A phenylalanine on a strand of the target, a DUF6841 domain-containing protein from Gammaproteobacteria, marks the site studied here. It forms a hydrophobic patch with residues of a neighbouring helix, bordered by polar and charged side chains. The binder is a three-helix minibinder of 67 residues. Every structure and effect described comes from comparing computed models, not from measurement.

Target sequence: MSMQKHNEIRQTINAIGSAFSELDFDAWLSHFCTPRTVISQGTVFSSSSIEDTREFMGPVFDSLRQRGFSHTRLDTCHVKLLGDTTAMVSTVWTRFGHDDTVIETLGATYLLVSINASWKVAVVTSHRADVLAIEAEG

Starting binder sequence: DEEKRKVIHAIERELFVLHSLAPFDDPVPSQFGKKFNEAMADPNVSLEKLEALLKEVSKALEEYKAQ

Binder helix 1 supplies most of the starting interface. Its Phe16 sits among target Val38, Phe45, Phe56, Met57 and Val60, its Arg13 pairs with target Glu55, and its His19 hydrogen-bonds to the backbone of target Ser40. In the following loop, Phe24 lies against target Gln41, Leu106, Ser126, His127 and Arg128. Each variant mutates the best binder so far, called the parent sequence, and is compared with it.

After Leu15 to Val, His19 to Leu and Phe24 to Leu, predicted binding moves neither up nor down. Val15 still meets target Phe45, Leu19 gives up the hydrogen bond to target Ser40, and Leu24 reaches only target Gln41 and His127. New contacts, including binder His9 against target Phe56, may offset the losses. The parent sequence stays.

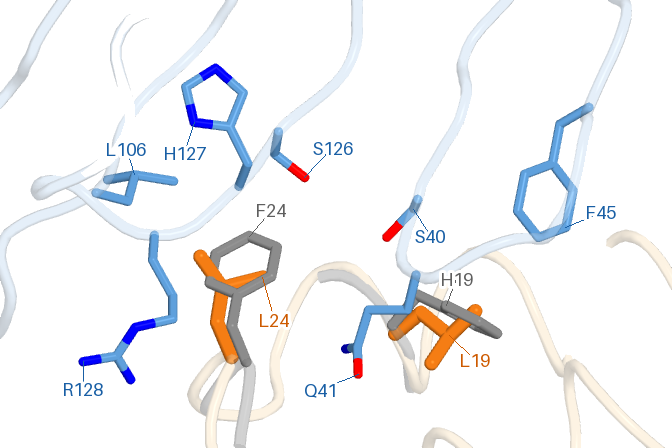
Phe24 to Leu and His19 to Leu near target Ser40, Gln41, Phe45 and His127, with old side chains gray, new ones orange and target residues blue. Throughout, dashed lines are the polar contacts of just the one model drawn; a bond that most other predictions lack is treated as absent in the text.

If Glu12 to Lys is introduced in helix 1, the computed verdict is no change. Lysine keeps the contact with target Phe56 but leaves target Phe45, while binder His9 meets target Glu55. A negative charge seems unnecessary here, though the mutation is not kept.

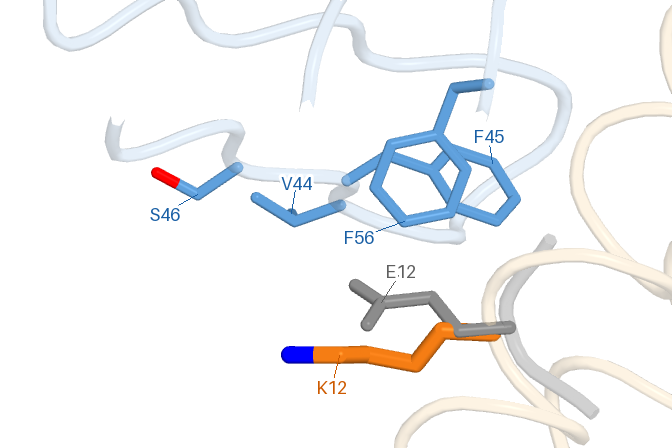
Glu12 to Lys beside target Phe45 and Phe56.

The variant with His19 to Ser, Leu21 to Gln and Pro23 to Gln is predicted to perform worse than the parent sequence. The short serine makes a backbone hydrogen bond to target Gln41 but no longer covers target Ser40 and Phe45. Gln21 lets go of target Arg67, and the salt bridge from binder Arg13 disappears. Loop position 23 stays peripheral, so the losses along helix 1 are the likelier cause.

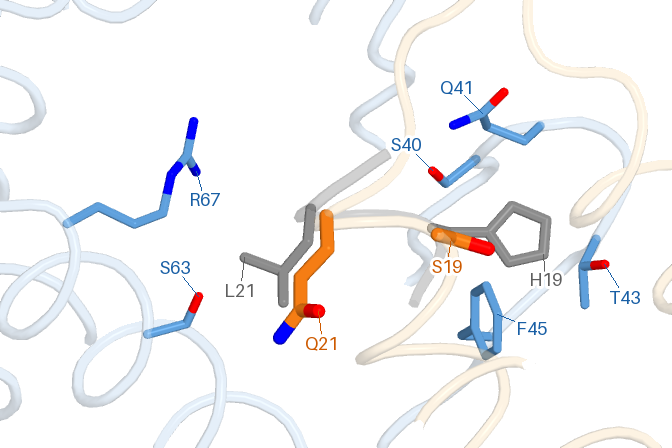
His19 to Ser and Leu21 to Gln with target Ser40, Phe45, Ser63 and Arg67.

Modelled binding moves downward after Glu12 to Trp. Glutamate rests against target Phe45 and Phe56, whereas the tryptophan variant cannot be placed reliably. The large ring may be hard to accommodate, but there are no dependable contacts to show it.

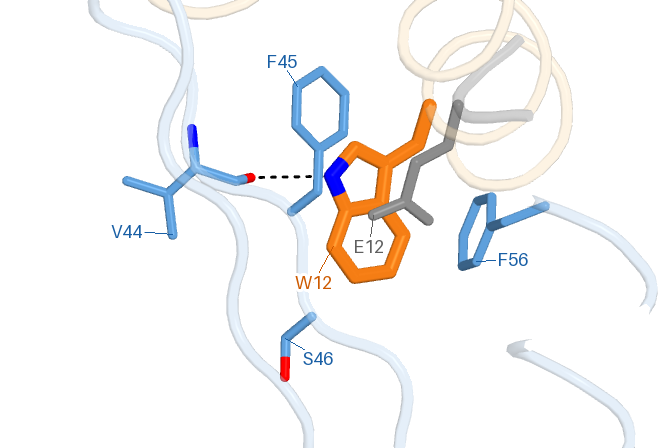
Glu12 to Trp beside target Phe45 and Phe56.

With Tyr64 to Val in helix 3, the predicted verdict is improvement. Tyrosine only grazes target Arg67, while the valine variant forms a backbone hydrogen bond with it. Valine's side chain cannot hydrogen-bond, so its smaller size probably lets the arginine approach the main chain. This variant becomes the parent sequence.

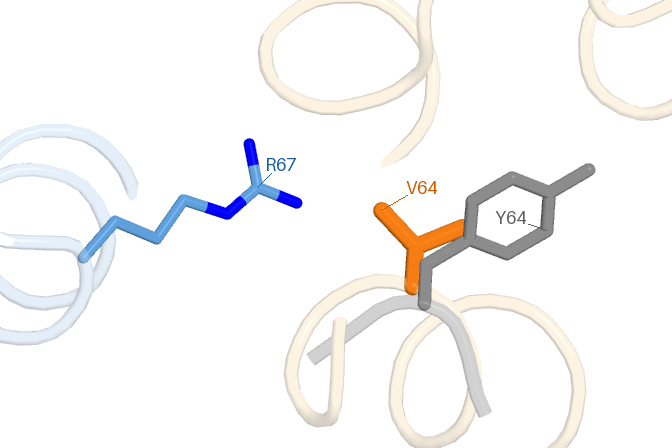
Tyr64 to Val next to target Arg67.

Carrying His19 to Tyr and Asp26 to Glu, the binder performs far worse in the model. Tyrosine lies against target Ser40, Gln41 and Phe45 without histidine's hydrogen bond, and loop residue Glu26 finds no lasting partner. The bond between binder Val64 and target Arg67 also goes. Neither mutation can be blamed alone.

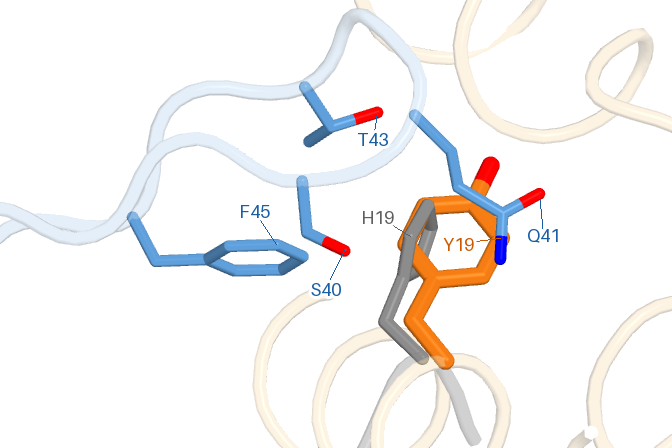
His19 to Tyr among target Ser40, Gln41, Thr43 and Phe45.

After Glu12 to Asp, Asp26 to His and Ser30 to Asp, predicted binding falls. The shorter Asp12 reaches target Phe56 but not Phe45, and binder Phe24 slips off target Leu106. His26 remains marginal. A new backbone hydrogen bond between Asp30, in helix 2, and target Gln41 apparently does not repay the lost packing.

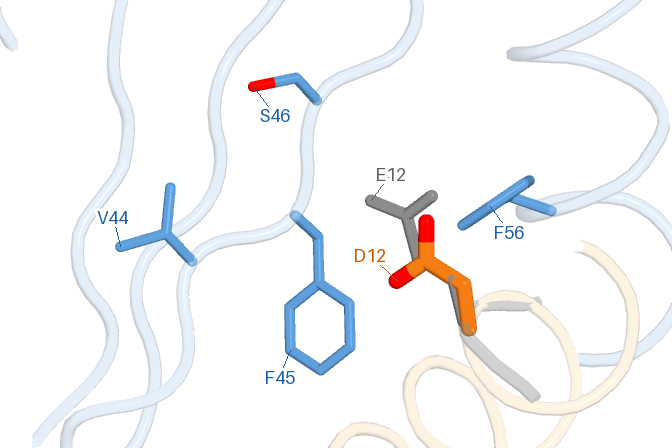
Glu12 to Asp beside target Phe45 and Phe56.

If Glu12 to Phe and Lys65 to His are introduced, the computed verdict is severe impairment. Phe12 lies against target Phe45, Ser46 and Phe56, but binder Val17 loses target Val60, and helix 3 position 65 loses its faint touch on target Ser63. Given the tryptophan result, a bulky ring at position 12 may disturb how helix 1 sits, although this pair does not isolate the effect.

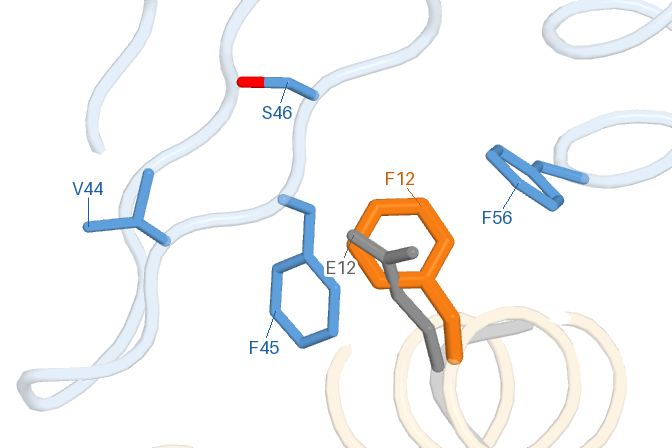
Glu12 to Phe with target Phe45, Ser46 and Phe56.

The Leu15 to Ile form is expected to bind less well than the parent sequence. Both isomers contact target Phe45 from helix 1, and binder His19 even gains a hydrogen bond to target Ser40, so the contacts do not explain the drop. Isoleucine branches closer to the backbone, which may suit this helical position less well.

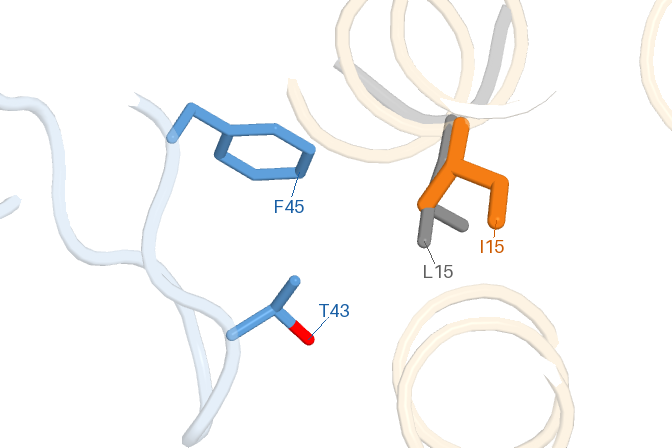
Leu15 to Ile near target Thr43 and Phe45.

Per the model, binding moves upward after Glu12 to Lys, Ser30 to Ala and Phe36 to Tyr. Lys12 lays its long chain against target Phe45 and Phe56 and adds a hydrogen bond to the backbone of target Ser46. In helix 2, Ala30 skims target Gln41 as serine does, and Tyr36 comes just within reach of target Thr43. Lysine alone is neutral in the starting sequence, so the gain probably depends on the other mutations or on the combination. All three enter the parent sequence.

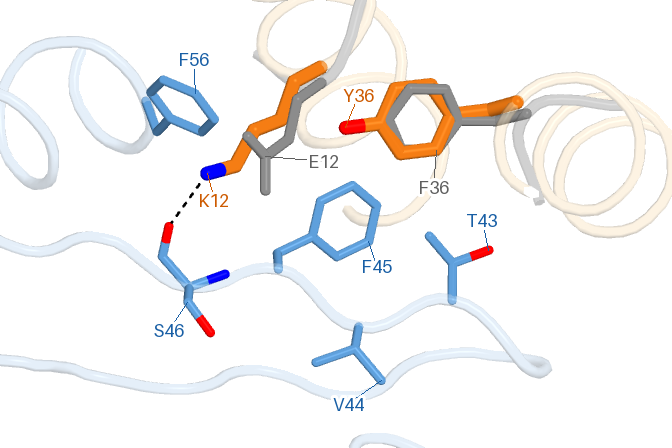
Glu12 to Lys and Phe36 to Tyr with target Thr43, Phe45, Ser46 and Phe56.

For Leu15 to Trp with Gly33 to Asn, the prediction is impairment. Tryptophan extends from target Phe45 to Thr43, which also hydrogen-bonds with Asn33 in binder helix 2. However, the hydrogen bonds from binder Leu21 to target Arg67 and from binder Asn37 to the backbone of target Gly42 are lost. Added bulk seems to buy local contacts at the expense of others.

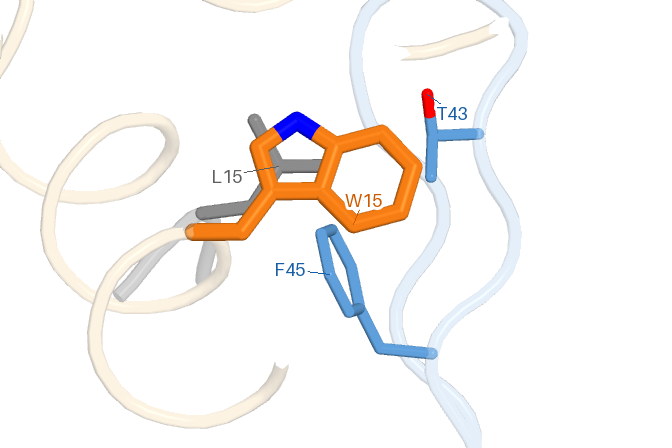
Leu15 to Trp near target Thr43 and Phe45.

The variant with Glu14 to Asp and Asp26 to Asn performs better than the parent sequence in the model. Position 14, in helix 1, has no stable target contact before or after, and loop position 26 only brushes target Gln41. Binder Phe24 picks up contact with target Arg128, perhaps because the loop settles differently, but the contacts explain little. Both mutations are carried forward.

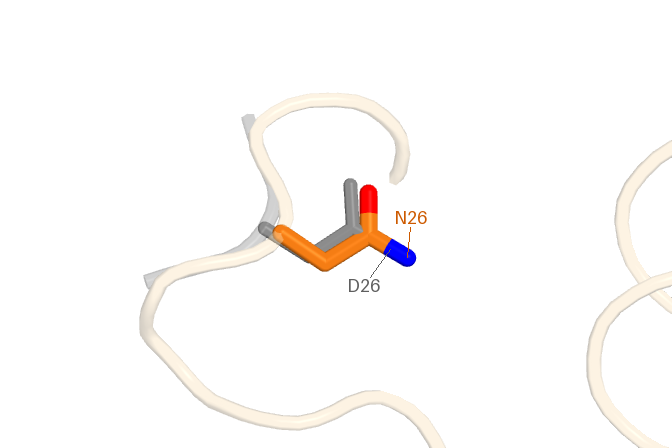
Asp26 to Asn, with no target residue near enough to be drawn.

After Val17 to Ile, Leu21 to Phe and Phe24 to Gly, predicted binding drops steeply. Glycine removes the ring that spans target Gln41, Leu106 and Ser126 through Arg128, and binder Ala22 and Pro23 only partly fill in. Ile17 keeps target Pro59 but loses Val60, and target Arg67 loses its hydrogen bonds to binder positions 21 and 64. The damage is probably shared.

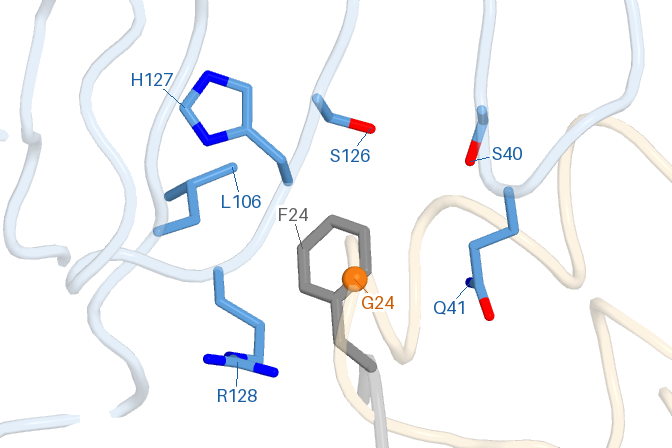
Phe24 to Gly among target Gln41, Leu106, Ser126, His127 and Arg128.

If Arg13 to Asp is introduced, the modelled verdict is a large impairment. Aspartate still touches target Glu55 and Phe56, but the salt bridge to that glutamate gives way to neighbouring negative charges. Since this mutation comes alone, it is good evidence that charge matters at this point on helix 1.

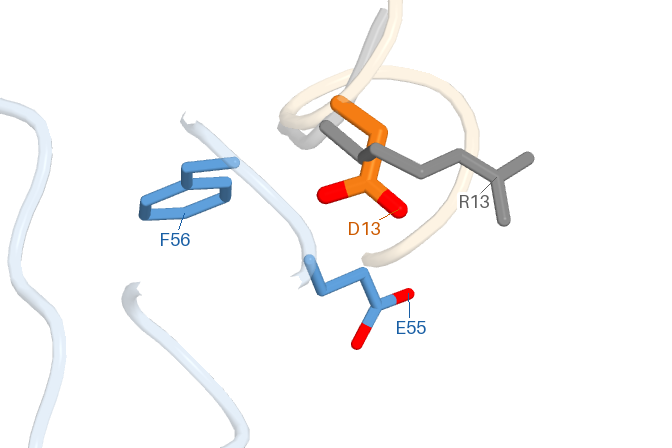
Arg13 to Asp facing target Glu55 and Phe56.

With Val17 to Ile, His19 to Phe and Glu51 to Lys, the binder is predicted to perform on a par with the parent sequence, which is retained. Ile17 holds both target Pro59 and Val60 this time, and helix 3 position 51 stays off the interface. Phe19 spreads over target Ser40, Gln41, Thr43 and Phe45, which may balance its missing hydrogen bond and the separation of binder Phe24 from target Gln41.

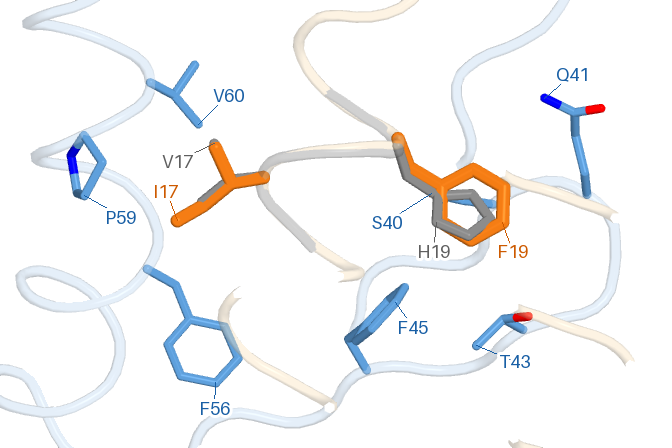
His19 to Phe and Val17 to Ile with target Ser40, Phe45, Pro59 and Val60.

Computed binding moves sharply downward after Phe16 to Met, His19 to Met and Phe24 to Tyr. Met16 fails to reach target Met57 and Val60, and Met19 lacks the bond to target Ser40. Tyr24 gains hydrogen bonds to target Ser126 and His127 but leaves Leu106. Polar gains at the edge apparently cannot make up for a less well filled centre.

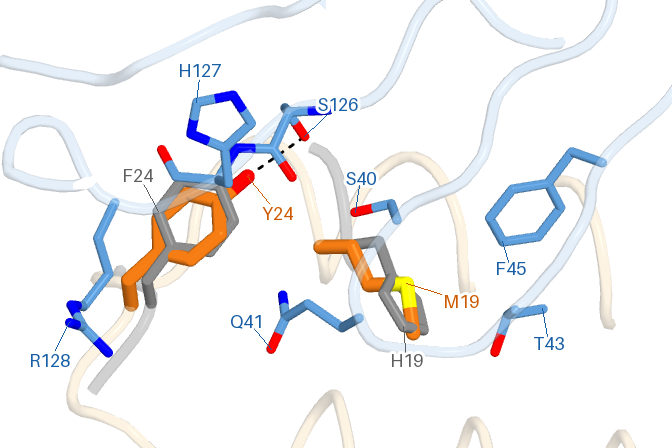
Phe24 to Tyr and His19 to Met with target Ser40, Gln41, Ser126 and His127.

For Arg13 to Asn, Leu21 to Gln and Asn37 to Tyr together, the predicted verdict is impairment. Asn13 replaces the salt bridge to target Glu55 with a hydrogen bond, and Gln21 bonds to target Ser63 while releasing Arg67. Tyr37 trades target Gly42 for Thr43 and Val44. Helix 1 also sheds some packing against target Phe56 and Val60, which plausibly outweighs the new bonds.

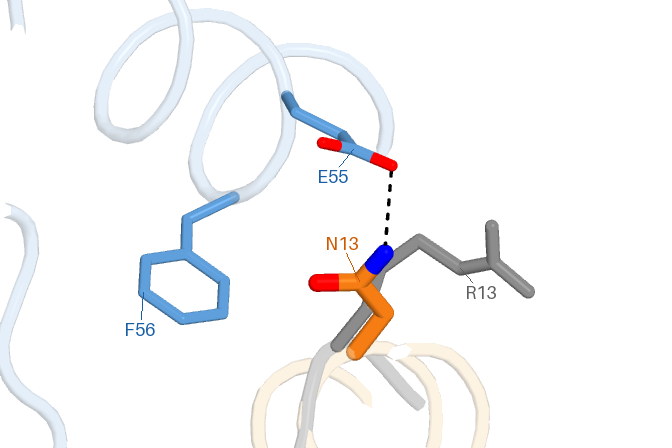
Arg13 to Asn facing target Glu55 and Phe56.

The form combining Phe16 to Tyr, Leu21 to Pro and Tyr36 to Asn fares far worse than the parent sequence in the model. No trustworthy bound arrangement emerges, so any explanation rests on chemistry. Tyrosine would bring a hydroxyl into the hydrophobic patch, and proline could distort the end of helix 1, where leucine meets target Ser63 and Arg67.

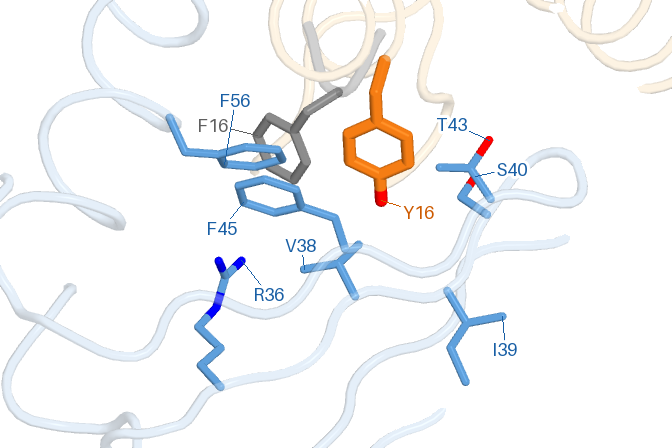
Phe16 to Tyr near target Val38, Phe45 and Phe56.

After Phe16 to Ile, Tyr36 to Gln and Asn37 to Leu, predicted binding falls a long way. Isoleucine keeps target Phe45 and Phe56 but misses Val38, Met57 and Val60. Gln36 has no stable partner, Leu37 cannot keep the hydrogen bond to target Gly42, and binder Phe24 parts from target Gln41. An underfilled patch is a likely contributor.

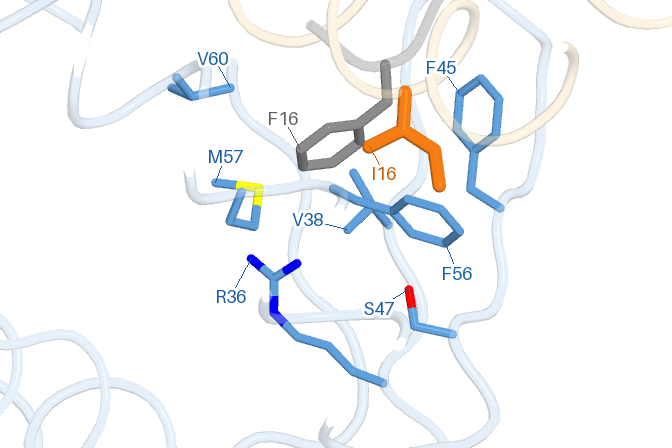
Phe16 to Ile among target Val38, Phe45, Phe56, Met57 and Val60.

The best design carries Glu12 to Lys, Glu14 to Asp, Asp26 to Asn, Ser30 to Ala, Phe36 to Tyr and Tyr64 to Val. It is predicted to bind far better than the start, and its interface is modelled with confidence.

Final binder sequence: DEEKRKVIHAIKRDLFVLHSLAPFDNPVPAQFGKKYNEAMADPNVSLEKLEALLKEVSKALEEVKAQ

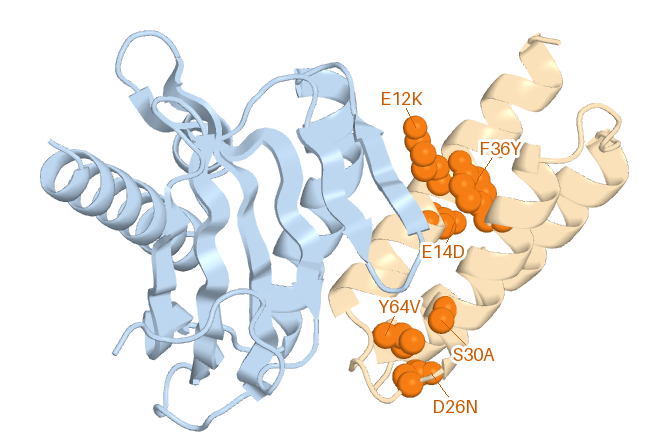
The whole final complex, with the target pale blue, the binder pale orange and side chains that differ from the start as orange spheres.

Against this target, the predictions favor a helix that places Phe16 in the patch around target Phe45 and Phe56, flanked by Leu15 and Val17, with a positive Arg13 opposite target Glu55. Every variant replacing Phe16 fares far worse, though each carries other mutations too. Position 12 does best with a long, flexible side chain such as lysine or glutamate. His19 combines packing with a hydrogen bond, and Phe24 gives the loop broad contact, yet variants with leucine or phenylalanine at 19, or leucine at 24, can hold level. Around target Arg67, the models favor Leu21 and a compact Val64, both making backbone hydrogen bonds to it.

The predictions disfavor a negative charge at binder position 13 and isoleucine at 15, as well as variants with aromatic bulk at 12, a replacement for Leu21 or glycine at 24. All the retained gains leave the central contacts intact and adjust the residues around them.